# Mutating a minibinder against Cas2

Our target was the CRISPR-associated endonuclease Cas2 from an unclassified Methanobrevibacter.

Target sequence: MLTVVVYDITDNTSRSYLIKKLQFYGLKRLQKSVFIGYLENIERSNLASDIKTFLSNDSDSIVIFPLCENCKKSILLEGDADIPHDNLTYRFL

Starting binder: GESLGELMTRLKDRVERLQAELGPLGLMSPEFARAVDRFARAADEAEEDPDSPRSRRVERIARLMLRALEAVEEYLERERAARAAQ

Here is the predicted structure of the unmutated complex.
């Protein structure tokens, strides 16, 4: 599943460890504090457990969202129309 | 500044735009849709006390989500432009 991680971490040491952990899971940096990549469900669960230790301040935040269930890395790179539409659609209510 | 309701409107607009961008590739995950929906309900509840720590936390998370979605849209645009140039 295509997964996005965004964070706001004040402590420099904690932030450096978080970045290394995200890169270990193969996530690519899109910009400062935003990472994206493909994670299996178990990898995403493991990541969520691993990164909780970097929340050392009440104002710090890490948000992980599984953005797209059927997306693949090549899809984002090419905008490929060959992947079938599934019947799953949703929008904000 | 910007009210929490205005912030949520911007977030919803970004999600809809990104969903259109991902259309033939697949749709926003149901897990993500439920998270955004749960968050919107928390935002409605937080407006009862807009100066509370809870309301400030909801606002911070909403801003992070917006930043992430904007970064994804910019990435897709850059990749599309780069491939068109080949």
């Amino acid at each position: 599943m295509l997964t996005v991680v965004v964070y706001d971490i004040t402590d420099n040491t904690s932030r450096s460890y978080l970045i290394k952990k995200l890169q270990f899971y193969g996530l690519k940096r899109l910009q400062k504090s935003v990472f994206i990549g493909y994670l299996e469900n178990i990898e995403r669960s493991n990541l969520a457990s691993d990164i909780k230790t970097f929340l050392s301040n009440d104002s710090d935040s890490i948000v992980i969202f599984p953005l797209c269930e059927n997306c693949k890395k090549s899809i984002l790179l090419e905008g490929d129309a060959d992947i079938p539409h599934d019947n799953l659609t949703y929008r904000f209510l | 500044g910007e009210s929490l309701g205005e912030l949520m409107t911007r977030l919803k607009d970004r999600v809809e735009r990104l969903q259109a961008e991902l259309g033939p590739l697949g749709l926003m995950s149901p897990e993500f849709a439920r998270a955004v929906d749960r968050f919107a309900r928390a935002a409605d509840e937080a407006e009862e006390d807009p100066d509370s720590p809870r309301s400030r936390r909801v606002e911070r998370i909403a801003r992070l989500m917006l930043r992430a979605l904007e970064a994804v849209e910019e990435y897709l645009e850059r990749e599309r432009a780069a491939r068109a140039a080949q």

All structures and binding changes here were predicted by computer, and none was measured in the lab.

## F39M and E74A

We began with binder F39, in helix 2, which had no stable contact, and binder E74, in helix 3, which only grazed target Q31. For the F39M/E74A variant, predicted binding improved, and it became our baseline.

Neither new side chain held the target, but the binder shifted: its L64 gained target S61 and V63, while its S29 lost target C68. The benefit may have been indirect, and we could not assign it to either mutation.

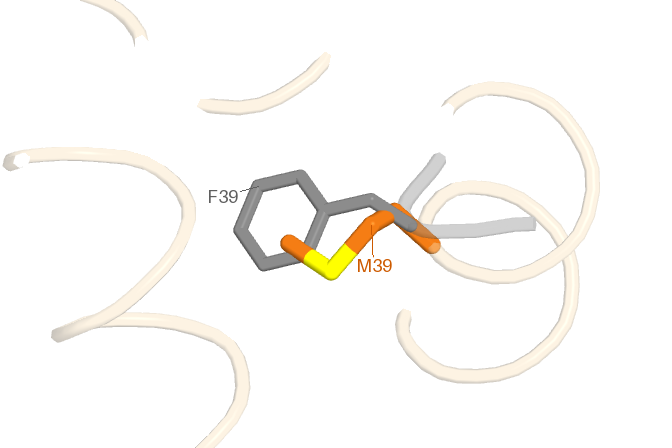
F39M, with no target residue near enough to draw; throughout the close-ups, old side chains are gray, new ones orange and target residues blue. Dashes in these pictures mark polar contacts in a single prediction; a bond that most other predictions lack is treated as absent in the text.

## Y75E

Binder Y75, in helix 3, lay against target L30, I75 and L76 and hydrogen-bonded to the backbone of target I75. Carrying Y75E, the modelled complex appeared as stable as the baseline, which we kept.

The glutamate retained only target L30, and in a shifted pose binder L22 reached target C71. Apparently the ring was dispensable.

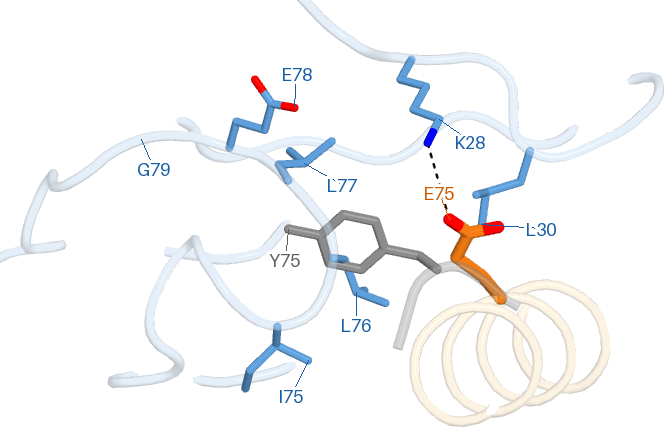
Y75E beside target L30, I75 and L76.

## G26V, L69V and E79Y

Binder loop residue G26 brushed target C68 and E69. In helix 3, L69 rested on target F65, and E79 skimmed target S74. This variant was predicted to bind less tightly than the baseline, so we set it aside.

V26 packed against target C68 and C71, and Y79 lightly met target residues 75 to 78, but the shorter V69 lost target F65. That hydrophobic loss may have outweighed the gains, though no mutation was tested alone.

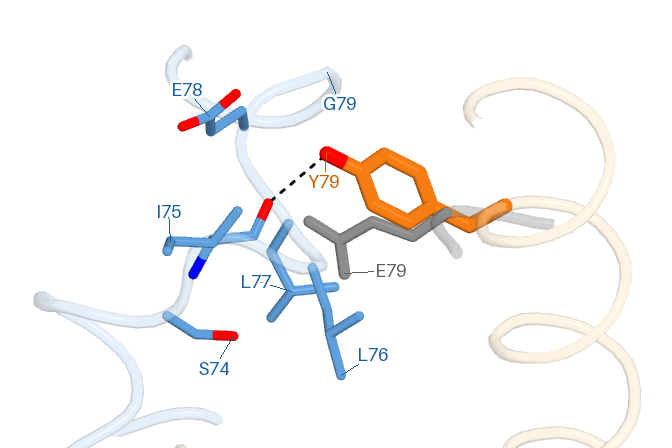
E79Y beside target S74 through G79.

## R67E, A68L and R83H

All three sat in binder helix 3. R67 hydrogen-bonded to target S33 and the backbone of target Y7, and leaned on target V34. A68 nestled against target V6 and F65, while R83 had no lasting contact. As far as predicted binding went, the combination was highly detrimental and was dropped.

The model could not place the binder reliably. Glutamate cannot donate arginine's hydrogen bonds, and leucine may have overfilled the alanine's space; either could have been responsible.

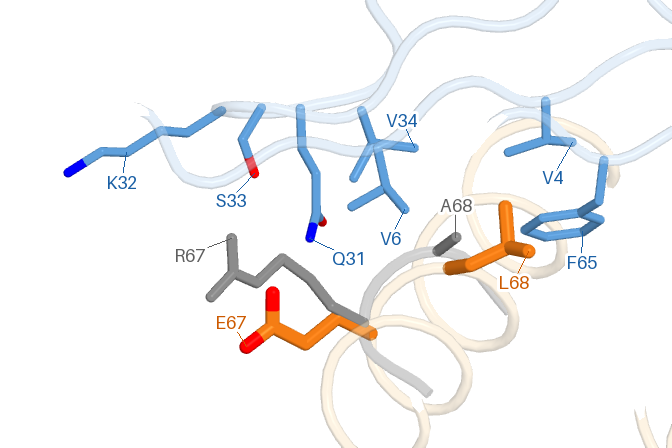
A68L and R67E laid onto the earlier pose, near target V6, S33, V34 and F65.

## L22E, E31D and F32L

Binder L22, in helix 1, grazed target I75. In helix 2, E31 touched target P66, and F32 covered target F65 and L67. Per the model, these mutations probably left recognition intact, and the baseline stood.

The pose shifted, with E22 free of the target, D31 against target K73 and L32 still on target F65. A smaller hydrophobic residue seemed sufficient at position 32.

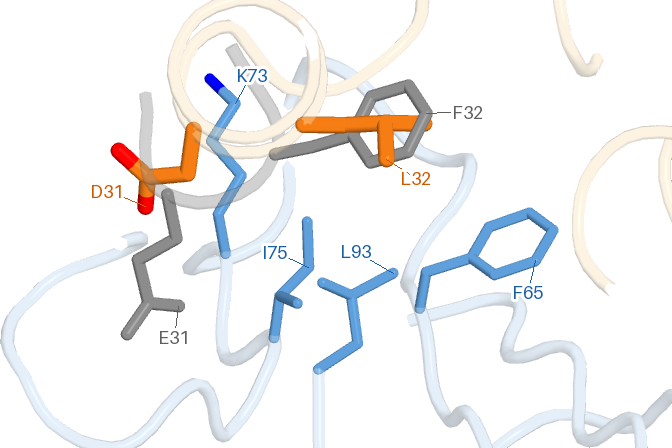
E31D and F32L near target F65 and K73, with the old binder laid onto the new pose.

## S29Q, A71Q and E79Y

Binder loop residue S29 hydrogen-bonded to the backbone of target P66 and paired backbone to backbone with target L67. Binder A71, in helix 3, fitted against target L30, Q31 and V34, while E79 skimmed target S74. For this variant, predicted binding deteriorated sharply, and we discarded it.

No trustworthy pose emerged. Plausibly, glutamine was too long for one or both of the close-fitting sites.

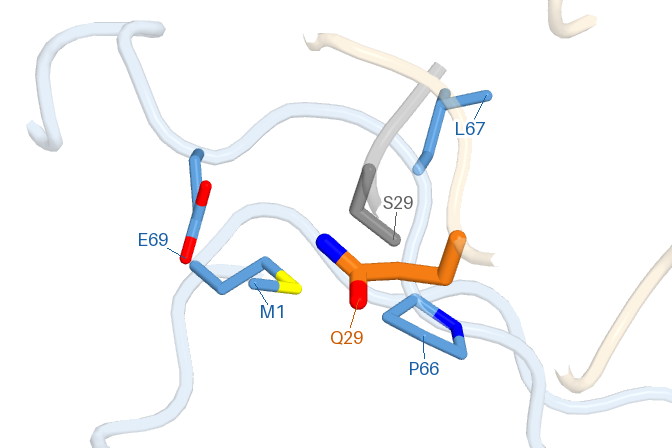
S29Q near target P66, L67 and E69.

## L25R, S29V and R60Y

Binder L25, in helix 1, touched target K72, and S29 made its bonds to the target backbone. Binder R60, in helix 3, only brushed target D58, S59 and S61. Carrying these mutations, the modelled complex appeared far less stable than the baseline, so none was kept.

R25 met target E78, and Y60 hydrogen-bonded to target D8. V29 touched target P66 and C68 but made neither of serine's bonds. As the pose moved, binder L64 lost target S61 and V63, and binder R67 lost target S33. The new contacts apparently could not compensate.

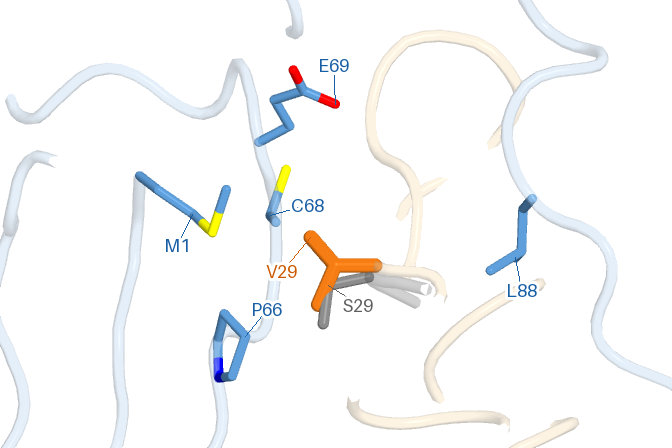
S29V near target P66, C68 and E69, with the old binder laid onto the new pose.

## L64F, L69M and V72M

Now consider the hydrophobic face of binder helix 3. L64 sat on target V6, S61 and V63, L69 on target F65, and V72 on target L67. The variant was predicted to bind far less tightly than the baseline and was dropped.

Its placement was too uncertain to read contacts from. Every replacement was hydrophobic but bulkier or longer, suggesting that shape mattered on this surface too.

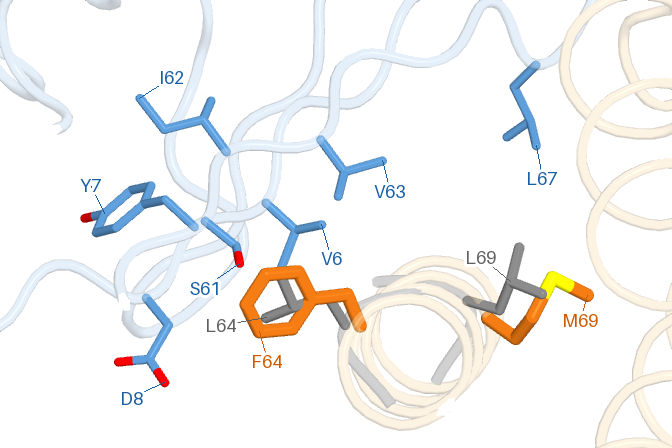
L64F and L69M laid onto the earlier pose, near target V6, S61, V63 and L67.

## A35R

Binder A35, in helix 2, had no persistent contact with the target. As far as predicted binding went, A35R was beneficial, and it joined the baseline.

The arginine hydrogen-bonded to the backbone of target I64, and binder E79 gained target L77. A long hydrogen-bond donor probably suited this position because it could reach a backbone carbonyl that alanine could not.

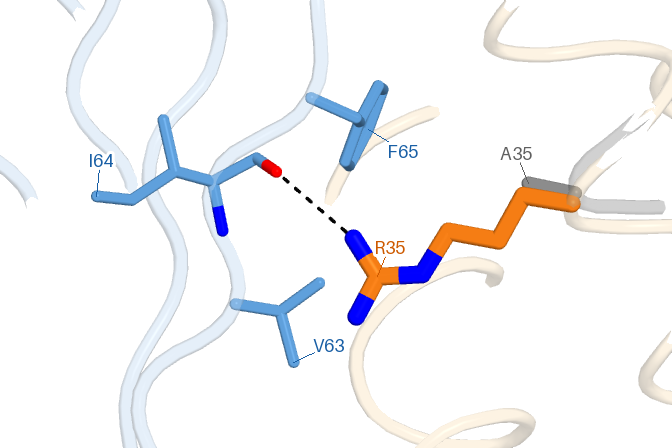
A35R beside target V63, I64 and F65.

## A42E

Further along binder helix 2, A42 also lacked a stable contact. Per the model, A42E probably left recognition unchanged, and we did not adopt it.

The glutamate found no partner either, which likely explained the indifference. Binder E79 lost target L77 at no evident cost.

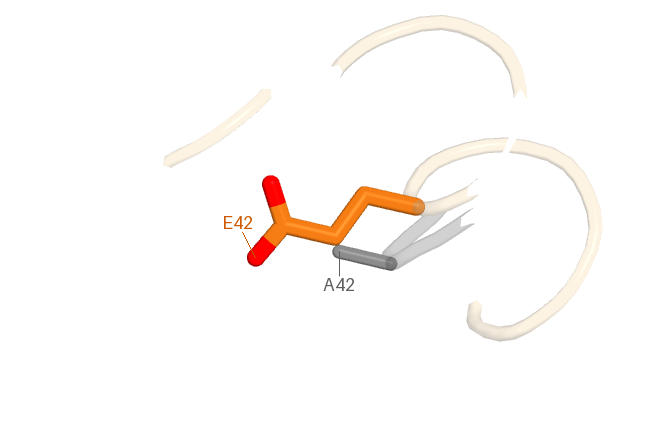
A42E, with no target residue near enough to draw.

## S29P and I61G

Binder S29 touched target P66 and paired with the backbone of target L67, while binder I61, in helix 3, rested on target V63. For the S29P/I61G variant, predicted binding deteriorated greatly, and the baseline stayed.

P29 touched target P66 and L67, but the backbone bond vanished; proline has no amide hydrogen to donate. G61 lost target V63, and binder L18 and M28 left target L67. Either mutation could have done the harm, which new bonds from binder R60 to the backbone of target D58 and S59 did not offset.

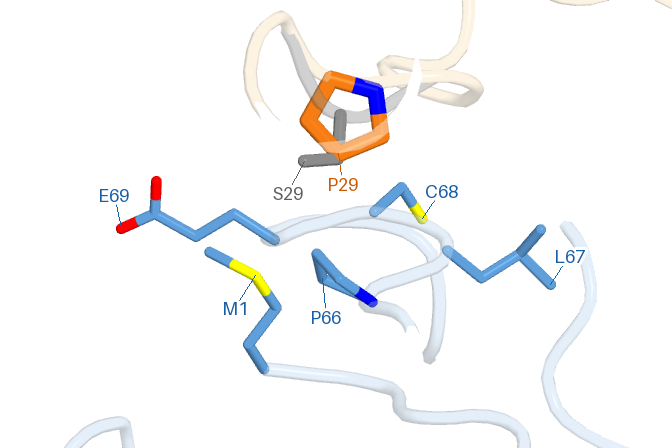
S29P beside target P66, L67 and C68.

## F32K and E79P

Binder F32 covered target F65 and L67, and binder E79 touched target L77. Carrying F32K and E79P, the modelled complex appeared much less stable than the baseline, so both were discarded.

The model found no dependable pose. Lysine may have put a charge against a hydrophobic patch, or proline may have disrupted helix 3.

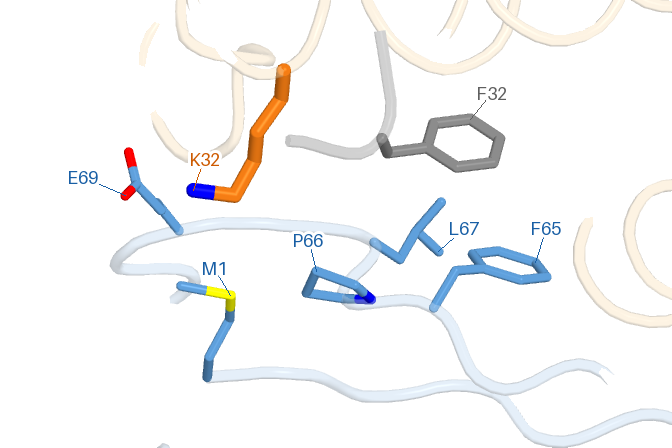
F32K laid onto the earlier pose, near target F65, P66 and L67.

## R83H

Near the binder's C-terminus, R83 now grazed target S74, L77 and E78. The R83H variant was predicted to bind about as tightly as the baseline, which we retained.

The histidine made no lasting contact, so the position seemed peripheral. That pointed toward R67E or A68L as the trouble in the earlier combination, although the baseline had since changed.

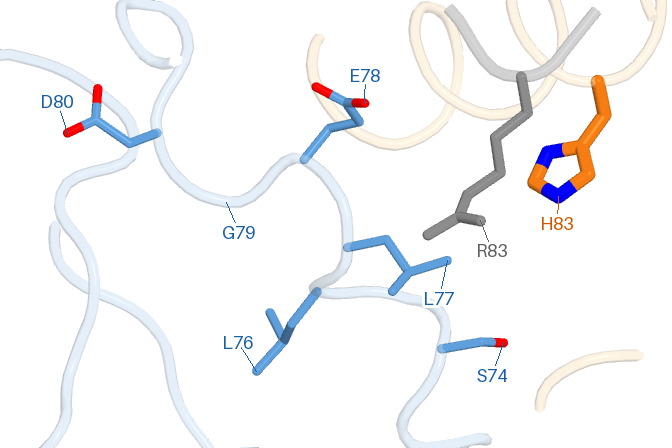
R83H near target S74, L77 and E78.

## F32V

We returned to binder F32 and its contacts with target F65 and L67. As far as predicted binding went, F32V was neutral, and it was not carried forward.

Valine only brushed target P66 and L67. In a shifted pose, binder L18 lost target L67, while binder R67 gained a bond to the backbone of target Y7. As with leucine, the interface seemed able to adjust to a smaller nonpolar residue.

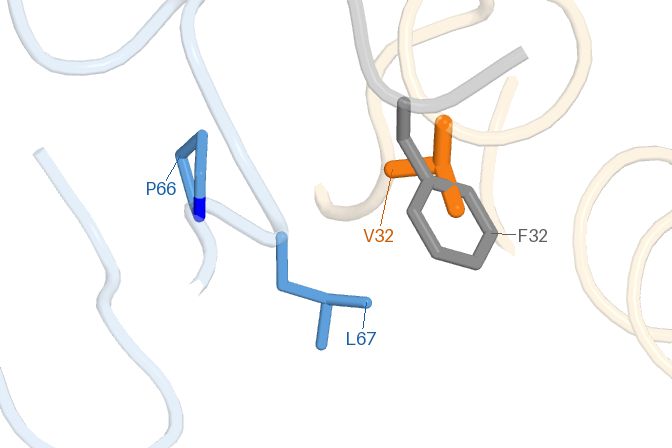
F32V near target P66 and L67, with the old binder laid onto the new pose.

## M28G

Binder loop residue M28 lay against target L67. Per the model, M28G probably impaired recognition, so methionine stayed.

Glycine lost that contact, binder S29 lost its backbone bond to target L67, and binder E31 left target P66. The methionine likely both covered the target's leucine and steadied the loop.

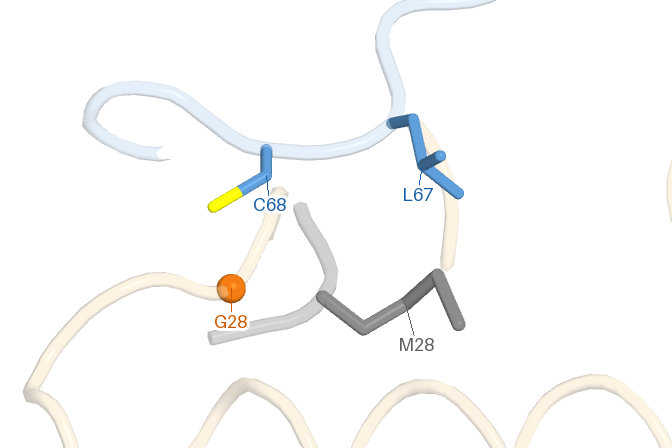
M28G beside target L67 and C68.

## L18I, L76K and R83K

Binder L18, in helix 1, touched target L67. In helix 3, L76 had no stable contact, and R83 grazed target S74, L77 and E78. For this variant, predicted binding deteriorated severely, and we left it behind.

I18 and K83 held nothing, and K76 just reached target L2. The pose moved, making new bonds to the target backbone but pulling binder L25, M28 and S29 off target I75, L67 and P66, respectively. Uncovering target L67 may have been costly, though no single mutation could be blamed.

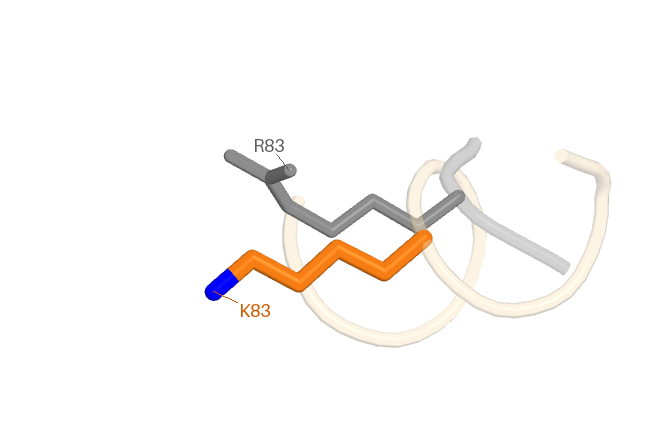
R83K with the old binder laid onto the new pose, and no target residue near enough to draw.

## E21I, R34E and I61T

Binder E21, in helix 1, and R34, in helix 2, had no steady partners on the target, while binder I61 rested on target V63. Carrying these mutations, the modelled complex appeared more stable than the baseline and replaced it.

I21 and E34 still made no lasting contact, and T61 kept target V63. Binder M65 also reached target V63, and binder R67 bonded to the backbone of target Y7. Helix 3 may have seated better, but we could not tell which mutation helped.

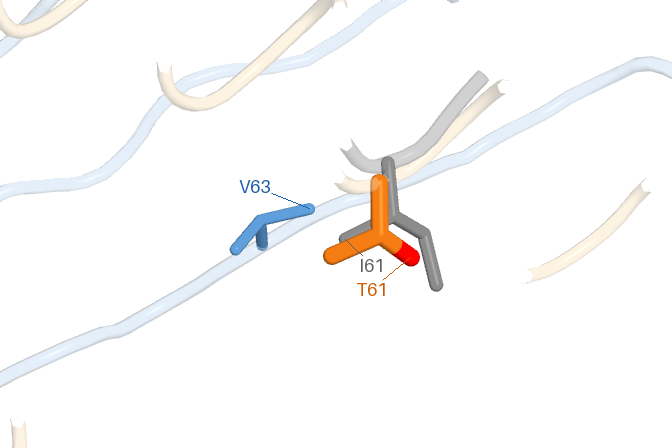
I61T beside target V63.

## Y75E

On this baseline, binder Y75 lay against target L30 and L76. The Y75E variant was predicted to bind about as tightly as the baseline, so tyrosine stayed.

Glutamate again kept target L30. The links from binder M65 to target V63 and from binder R67 to target Y7 disappeared, suggesting that neither alone explained the previous gain.

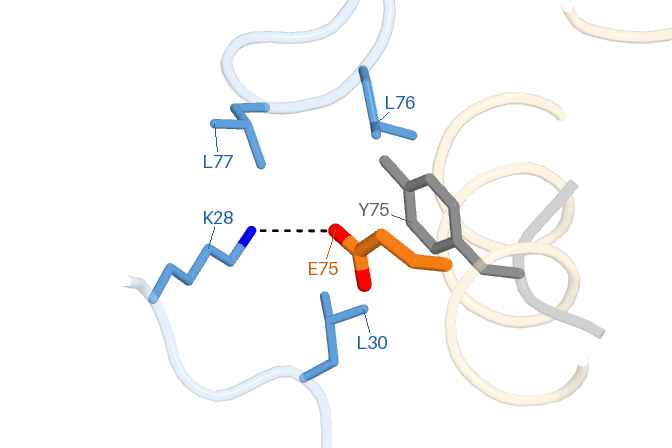
Y75E near target K28, L30, L76 and L77.

## What this target wants from a binder

The best design carried E21I, R34E, A35R, F39M, I61T and E74A. It had a confidently modelled interface and was predicted to bind far better than the starting binder.

Final binder: GESLGELMTRLKDRVERLQAILGPLGLMSPEFAERVDRMARAADEAEEDPDSPRSRRVERTARLMLRALEAVEAYLERERAARAAQ

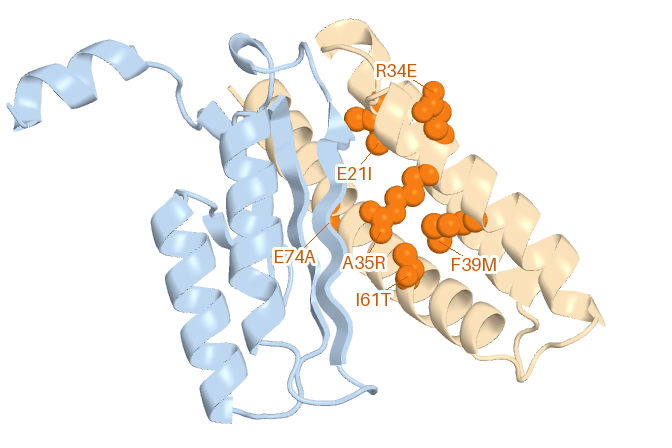
The final complex, with the target pale blue, the binder pale orange and side chains that differ from the start as orange spheres.

The predictions favored close hydrophobic coverage of the target's strands. Binder L18, M28, F32 and V72 gathered on target L67, with M28 shown to matter on its own. Binder T61, L64, M65, A68 and L69 covered the patch formed by target V6, V63 and F65, and the small binder A71 fitted against target Q31 and V34.

They also favored hydrogen bonds to the target's backbone: binder S29 with target L67, binder R35 with target I64, and binder R67 with target Y7, alongside its bond to target S33. A35R was the only mutation predicted to help when tested alone. Binder E31 added a salt bridge to target R44, though aspartate was tolerated in one combination. Binder positions 42, 75 and 83 accepted the changes tried singly, and position 32 accepted smaller nonpolar residues.

The predictions argued against glycine at binder position 28. More tentatively, since these mutations came in groups, they disfavored replacing binder S29 or R67, trimming L69, putting lysine at 32, and adding bulk at 64, 68, 71 or 72.